# Design review: a helical minibinder for Lsr2

This site on Lsr2, a nucleoid-associated protein of Actinomycetota, posed a mixed chemical problem: leucines, an isoleucine and aromatic rings lay among charged side chains, which are costly to take out of water unless they find partners.

Target sequence: MAQKVQVLLVDDLDGSEAEETVSFGLDGSSYEIDLSSSNAKRLREELAPFIEAARKVPAKRGAAKGKAKGKQRTVLSRERSAQIRAWAQQQGKPISERGRIPKSIVDEYEAAHR

Starting binder, 65 residues: SLEERRRALERRLRLHESLEFLTEIAIVVMGRKNGASRSEIMRALRASRRVYQAEQREIRKAINQ

Backbone model:
């Protein structure tokens, strides 16, 4: 019998089940709020007129040029990270289910999957 | 005209509903920043909703005459 483990989020406005965490910033501060799908949609809709009127500024990336991140799209990076993590776990290597994958493990994966 | 009045009241109601929602977001976000507990935030949300909903009821009555 298969079991499914889920992280349950609670909507910060009404206490219902949240389905996403919305991130936003204002004046150099960053905020997150857990929302149901309907409340997340509504937040984006309420912000849309402001976003449409605003000038878009390129996102800051820190020292991203020193990393291979620039060659990967965000979705592909997540998929690749999940592949590497799963492989490392199968090999019995010391790796967490989350967080940054050590470069040594990435190098081992790439060497093994040429 | 009566049509212009009704449309203006409907526009006012929609703006009021938008303000209510954005105010609730602000209550949560600023409450957390200021160290308010979950129960304090929920209390503030309930109070805010009561005020906004009472005003929305009055606007809806005006729309329906």
């Amino acid at each position: 019998m298969a079991q499914k483990v889920q992280v349950l989020l609670v909507d910060d406005l009404d206490g219902s089940e949240a389905e996403e965490t919305v991130s936003f910033g204002l004046d150099g501060s960053s905020y997150e709020i857990d929302l149901s799908s309907s409340n997340a949609k509504r937040l984006r809709e309420e912000l849309a007129p402001f976003i449409e009127a605003a000038r878009k500024v390129p996102a800051k990336r820190g020292a991203a040029k020193g990393k291979a991140k620039g060659k990967q799209r965000t979705v592909l990076s997540r998929e690749r990270s999940a592949q590497i993590r799963a492989w490392a776990q199968q090999q019995g290597k010391p790796i967490s289910e989350r967080g940054r994958i050590p470069k040594s493990i990435v190098d081992e994966y790439e060497a093994a999957h040429r | 005209s009566l049509e212009e009045r009704r449309r203006a009241l409907e526009r006012r109601l929609r703006l009021h509903e938008s303000l209510e929602f954005l105010t609730e977001i602000a209550i949560v976000v600023m409450g957390r920043k200021n160290g308010a507990s979950r129960s304090e935030i929920m209390r503030a949300l309930r109070a805010s909703r009561r005020v906004y909903q009472a005003e929305q009821r009055e606007i809806r009555k005006a729309i329906n005459q």

All structures and binding changes here were computed, and none was measured experimentally.

Initially, the binder's first helix faced target Leu13, Phe24, Tyr31, Ile33 and Leu43, along with the charged Asp12, Arg42 and Glu46. Its second helix reached the target loop bearing Leu13. Each candidate was built on and compared with the template, the best design so far. All swaps were in the binder, in the first helix unless noted.

## p.Leu22Tyr and p.Arg32Asn

Leu22 had rested against target Glu46, and Arg32 had formed a salt bridge with target Asp12. Swapping them for tyrosine and asparagine was predicted to weaken binding greatly. No reliable complex emerged, perhaps because of the lost charge or the bulkier ring.

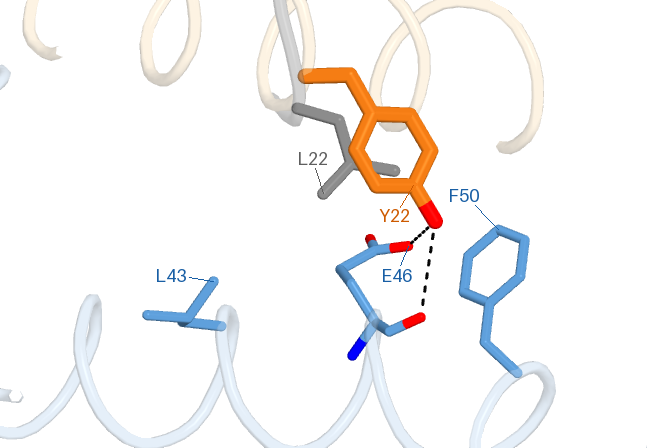
The p.Leu22Tyr swap beside target Leu43, Glu46 and Phe50, with the old side chain gray, the new orange and target residues blue. Dashes in these pictures mark polar contacts in a single prediction; the text counts only contacts that most of the models share.

## p.Glu24Asp and p.Val29Ala

Glu24 had grazed target Leu13, while Val29 had met target Phe24 and Tyr31. The predicted effect of shortening both was positive, and this candidate became the template. Those contacts persisted, while binder Ile25 gained target Phe24, Val28 gained target Leu13, and Arg32 bridged to target Asp34. The smaller alanine may have let the helix settle closer.

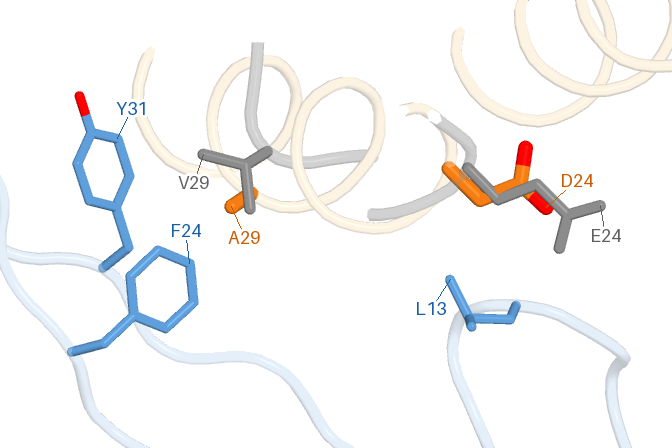
Swaps p.Val29Ala and p.Glu24Asp with target Leu13, Phe24 and Tyr31.

## p.Leu22Phe, p.Arg38Tyr and p.Arg49Phe

Leu22 had touched target Glu46. In the second helix, Arg38 had paired with target Asp12 and Arg49 had hydrogen-bonded to target Leu13's backbone. Three aromatic replacements had a strongly negative predicted effect. The binder's placement became uncertain, possibly because both arginine links were removed.

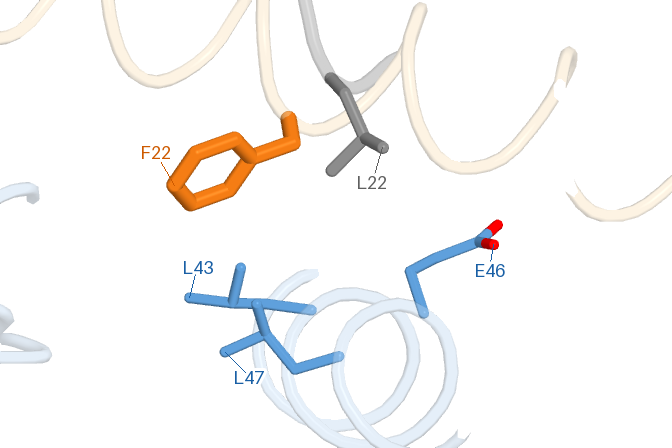
The p.Leu22Phe swap near target Leu43, Glu46 and Leu47.

## p.Asp24Ser and p.Ala29Met

Asp24 had skimmed target Leu13, and Ala29 had sat against target Phe24 and Tyr31. This candidate was predicted to weaken binding. Met29 still met both rings, but despite contacts gained elsewhere, binder Ile25 lost target Phe24, Ile33 and Leu35. Methionine may have propped the helix away.

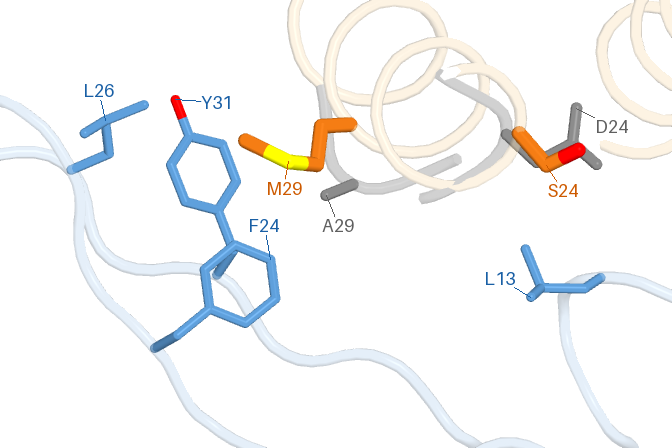
Swaps p.Ala29Met and p.Asp24Ser with target Leu13, Phe24 and Tyr31.

## p.Leu22Met, p.Met30Lys and p.Arg32Lys

Leu22 had contacted target Glu46, Met30 target Tyr31, and Arg32 target Asp12 and Asp34. Together the swaps were predicted to strengthen binding, and all were carried forward. Met22 additionally reached target Leu43, Lys32 kept both salt bridges, and Lys30 only brushed target Tyr31. Flexible methionine plausibly improved the nonpolar fit, though its share was not isolated.

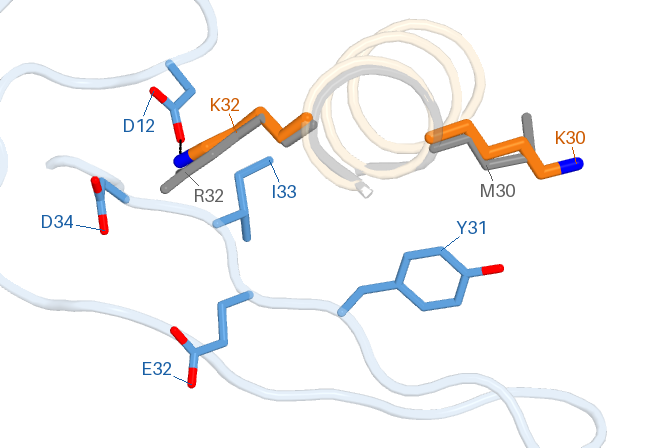
Swaps p.Arg32Lys and p.Met30Lys with target Asp12, Tyr31 and Asp34.

## p.Ser18Asn and p.Phe21Trp

Ser18 had hydrogen-bonded to target Glu46, and Phe21 had nestled among target Leu13, Arg42, Leu43 and Glu46. Enlarging both was predicted to weaken binding sharply. Asn18 bonded to target Arg42 and Glu46, but Trp21 traded target Glu46 for Asn39. Binder Glu17 lost target Arg42 and Met22 lost target Leu43, suggesting that the added bulk shifted the helix.

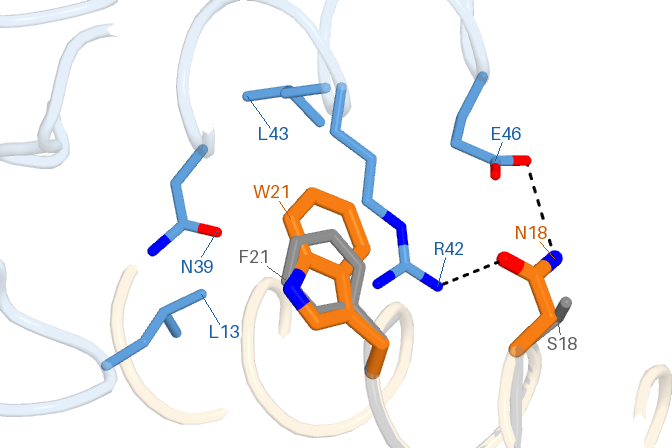
Swaps p.Phe21Trp and p.Ser18Asn near target Arg42 and Glu46, with the old binder overlaid on the new pose.

## p.Ala29Ile and p.Lys32Arg

Ala29 had adjoined target Phe24 and Tyr31, and Lys32 had bridged target Asp12 and Asp34. The predicted effect was strongly negative. Ile29 kept both rings, but Arg32 lacked the Asp34 bridge and binder Ile25 lost target Phe24. Since arginine had served in earlier templates, crowding by isoleucine seemed the likelier cause.

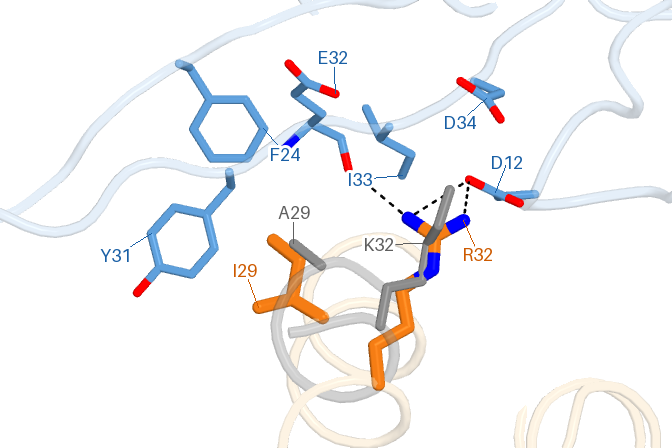
Swaps p.Lys32Arg and p.Ala29Ile with target Asp12, Phe24, Tyr31 and Asp34.

## p.Ser18Ala and p.Lys32Arg

Ser18 had bonded to target Glu46, and Lys32 to target Asp12 and Asp34. Predicted binding weakened greatly, with no dependable arrangement of the chains. Alanine lacks serine's hydroxyl, but the returning arginine may also have contributed.

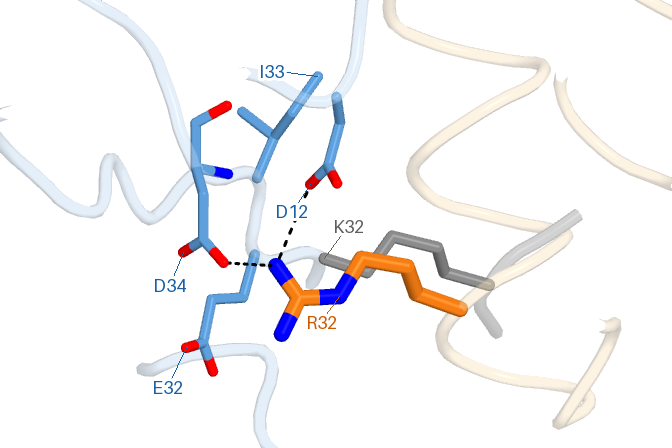
The p.Lys32Arg swap near target Asp12 and Asp34.

## p.Met22Lys and p.Lys32Thr

Met22 had lain against target Leu43 and Glu46, while Lys32 had paired with target Asp12 and Asp34. These swaps had a large negative predicted effect and left the complex poorly defined. Threonine cannot form salt bridges, and lysine probably suited target Leu43 poorly.

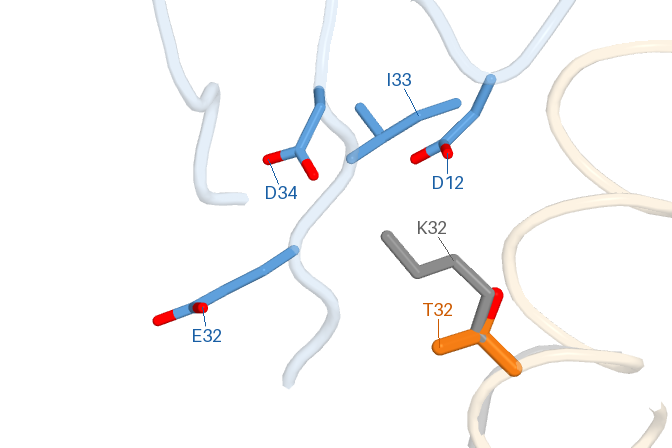
The p.Lys32Thr swap, overlaid on the template's pose, near target Asp12 and Asp34.

## p.Phe21Leu and p.Ile25Leu

Phe21 and Ile25 had shared target Leu13 and Leu43, with Ile25 also reaching target Phe24, Ile33 and Leu35. Leucine at both positions was predicted to weaken binding severely. The binder found no convincing seat, suggesting that shape mattered beyond hydrophobicity.

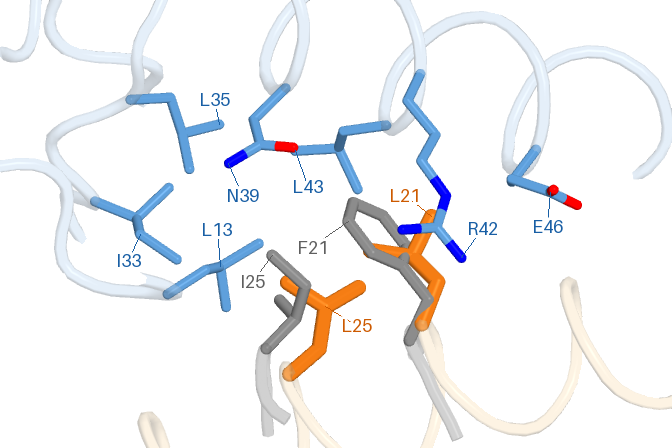
Swaps p.Phe21Leu and p.Ile25Leu with target Leu13, Ile33 and Leu43.

## p.Glu17Lys, p.Phe21Leu and p.Lys30Gly

Glu17's backbone had bonded to target Arg42, which Phe21 also touched, and Lys30 had brushed target Tyr31. The predicted effect was heavily negative, and the geometry unreliable. Charge repulsion, the missing ring or helix-loosening glycine could each have been responsible.

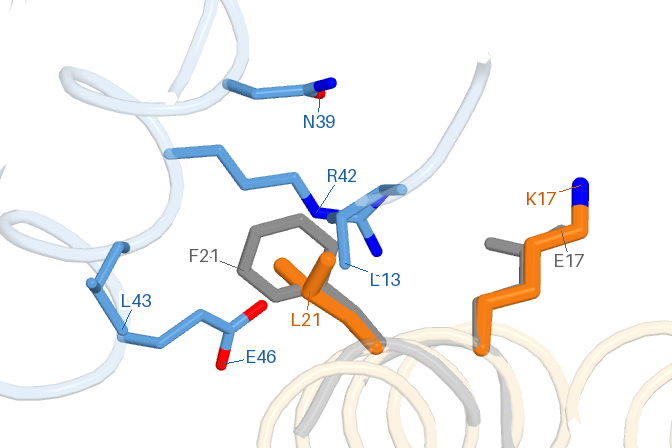
Swaps p.Phe21Leu and p.Glu17Lys, overlaid on the template's pose, near target Leu13, Arg42 and Leu43.

## p.Met22Leu and p.Ala29Ile

Met22 had touched target Leu43 and Glu46, and Ala29 target Phe24 and Tyr31. The pair was predicted to weaken binding greatly. Leu22 missed target Leu43, Ile25 lost target Phe24, and Lys32 lost target Asp34. The last two losses echoed the earlier Ile29 candidate, again suggesting crowding.

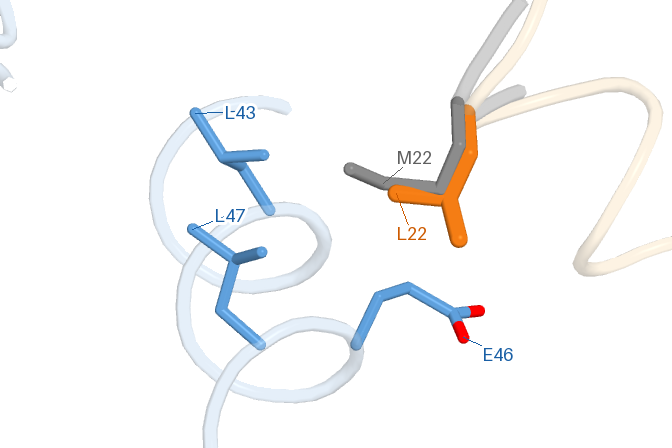
The p.Met22Leu swap beside target Leu43, Glu46 and Leu47.

## p.Phe21Ser, p.Ile25Trp and p.Arg49Phe

Phe21, Ile25 and second-helix Arg49 had all engaged target Leu13, the arginine through a hydrogen bond. Replacing them had a steeply negative predicted effect. No trustworthy complex remained, plausibly reflecting a cavity at 21, excess bulk at 25 and the missing bond.

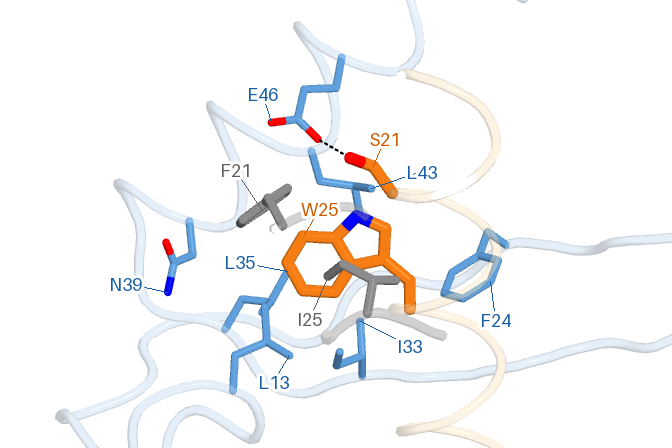
Swaps p.Ile25Trp and p.Phe21Ser with target Leu13, Phe24 and Leu43.

## p.Arg38Glu and p.Leu45Phe

From the second helix, Arg38 had lightly contacted the target loop around Asp11 and Asp12, and Leu45 had met target Leu13. This candidate was predicted to weaken binding sharply and could not be placed reliably. Glutamate may have repelled the aspartates, or phenylalanine crowded the loop.

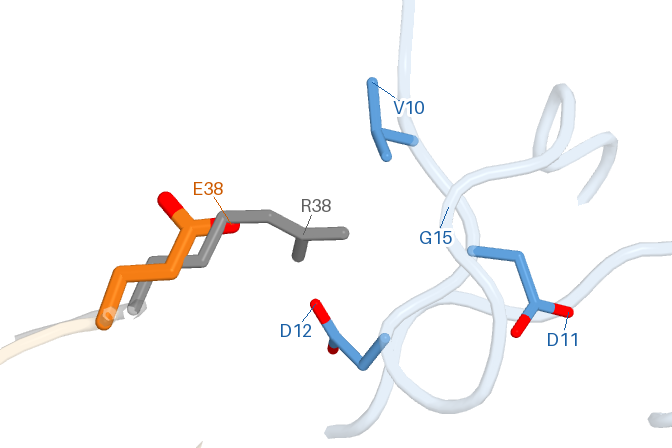
The p.Arg38Glu swap, overlaid on the template's pose, near target Asp11 and Asp12.

## p.Ser18Phe and p.Ile25Val

Ser18 had bonded to target Glu46, and Ile25 had spanned the target's nonpolar patch, including Leu35. The predicted effect was negative. Phe18 leaned on target Glu46 and Phe50, but Val25 missed target Leu35 and Met22 lost target Glu46. The new ring contacts apparently did not repay these losses and the hydrogen bond.

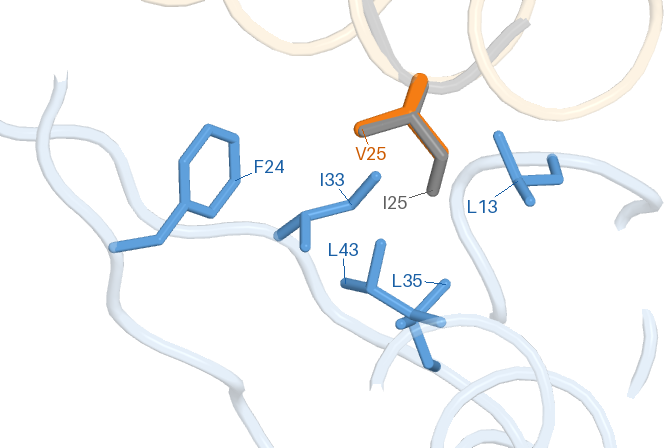
The p.Ile25Val swap among target Phe24, Ile33 and Leu35.

## p.Lys30Arg, p.Lys33Met and p.Arg38Ile

Lys30 had grazed target Tyr31, Lys33 had engaged that ring and target Ser30's backbone, and second-helix Arg38 had skirted the target's acidic loop. Predicted binding weakened severely, leaving the docking uncertain. Removing two positive charges near an acidic surface may have been costly.

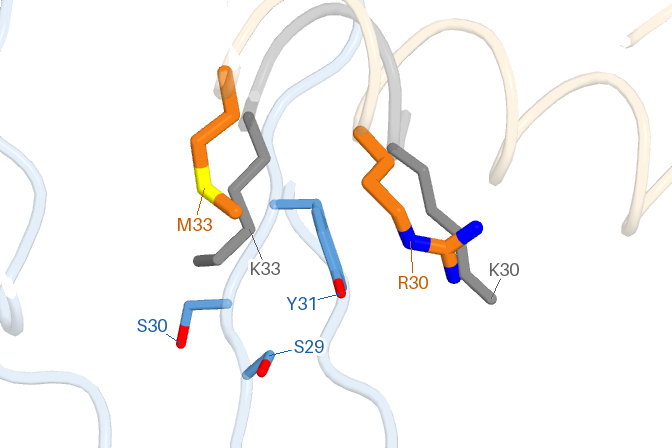
Swaps p.Lys33Met and p.Lys30Arg with target Ser29, Ser30 and Tyr31.

## p.Phe21Gln, p.Val28His and p.Lys33Phe

Phe21 had covered target Leu13 and Leu43, Val28 had touched target Asp12, Leu13 and Ile33, and Lys33 target Ser30 and Tyr31. The predicted effect was strongly negative. Without a credible complex, contacts offered no explanation, though burying polar groups against leucines is generally unfavorable.

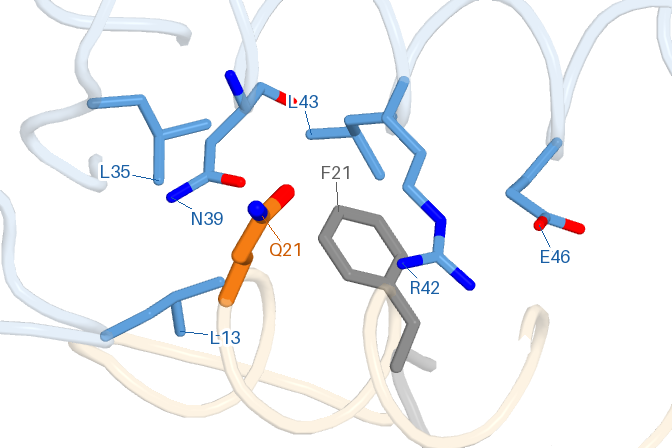
The p.Phe21Gln swap, overlaid on the template's pose, near target Leu13 and Leu43.

## p.Ile25Met and p.Lys32Glu

Ile25 had occupied the target's nonpolar center, and Lys32 had bridged target Asp12 and Asp34. These swaps were predicted to weaken binding greatly. No clear binding mode survived. Placing an acid beside those aspartates probably hurt, though methionine may also have fitted poorly.

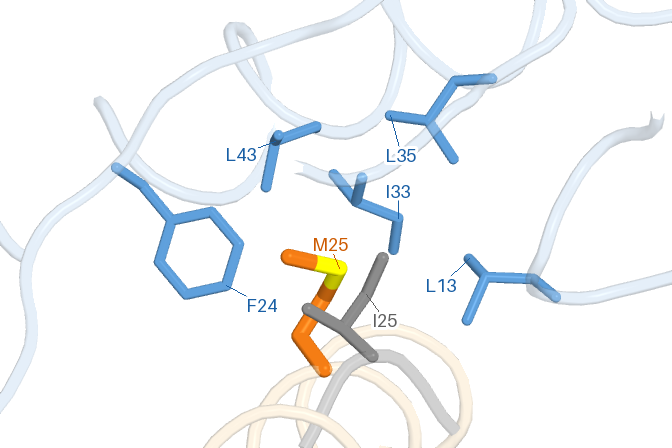
The p.Ile25Met swap among target Leu13, Phe24, Ile33 and Leu35.

## p.His16Leu and p.Val28Ala

His16 had made no lasting target contact, while Val28 had pressed against target Asp12, Leu13 and Ile33. The predicted effect was positive, and both swaps were kept. Leu16 remained unengaged, Ala28 only skimmed valine's former partners, and binder Asp24 settled against target Leu13. Alanine may have eased the fit, or either swap may have stabilized the helix.

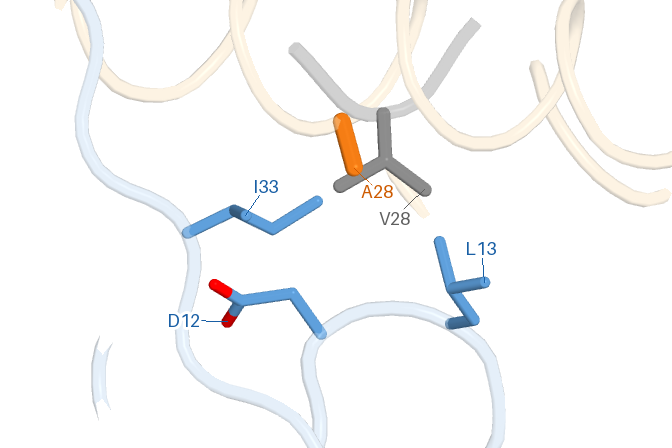
The p.Val28Ala swap with target Asp12, Leu13 and Ile33.

## The resulting design

That last candidate was the best overall, predicted to bind far more strongly than the start. It carried p.His16Leu, p.Leu22Met, p.Glu24Asp, p.Val28Ala, p.Val29Ala, p.Met30Lys and p.Arg32Lys.

Final sequence: SLEERRRALERRLRLLESLEFMTDIAIAAKGKKNGASRSEIMRALRASRRVYQAEQREIRKAINQ

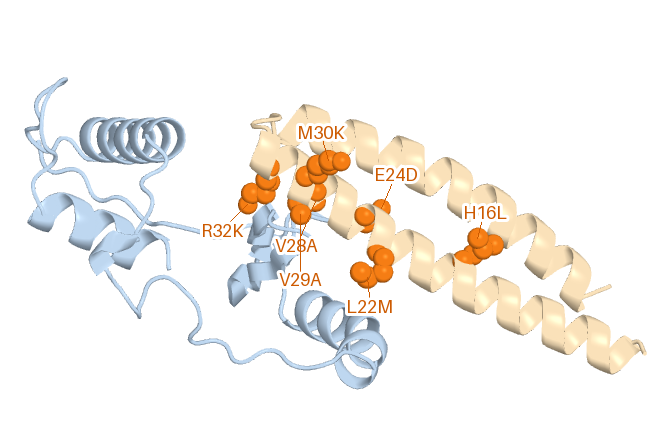
The final complex, with the target pale blue, the binder pale orange and side chains changed from the start as orange spheres.

Because swaps always came in groups, preferences at single positions remained inferences. The predictions favored a binder core of Phe21 and Ile25 over target Leu13 and Leu43, flanked by flexible Met22 and small residues at 28 and 29. Around it, they favored polar partners: Lys32 for target Asp12 and Asp34, Arg38 for target Asp12, Ser18 for target Glu46, and Lys33 and Arg49 for the target backbone at Ser30 and Leu13, respectively.

The predictions disfavored candidates that reshaped binder positions 21 or 25, enlarged 29, put a ring or lysine at 22, or removed positive charge facing the target's aspartates.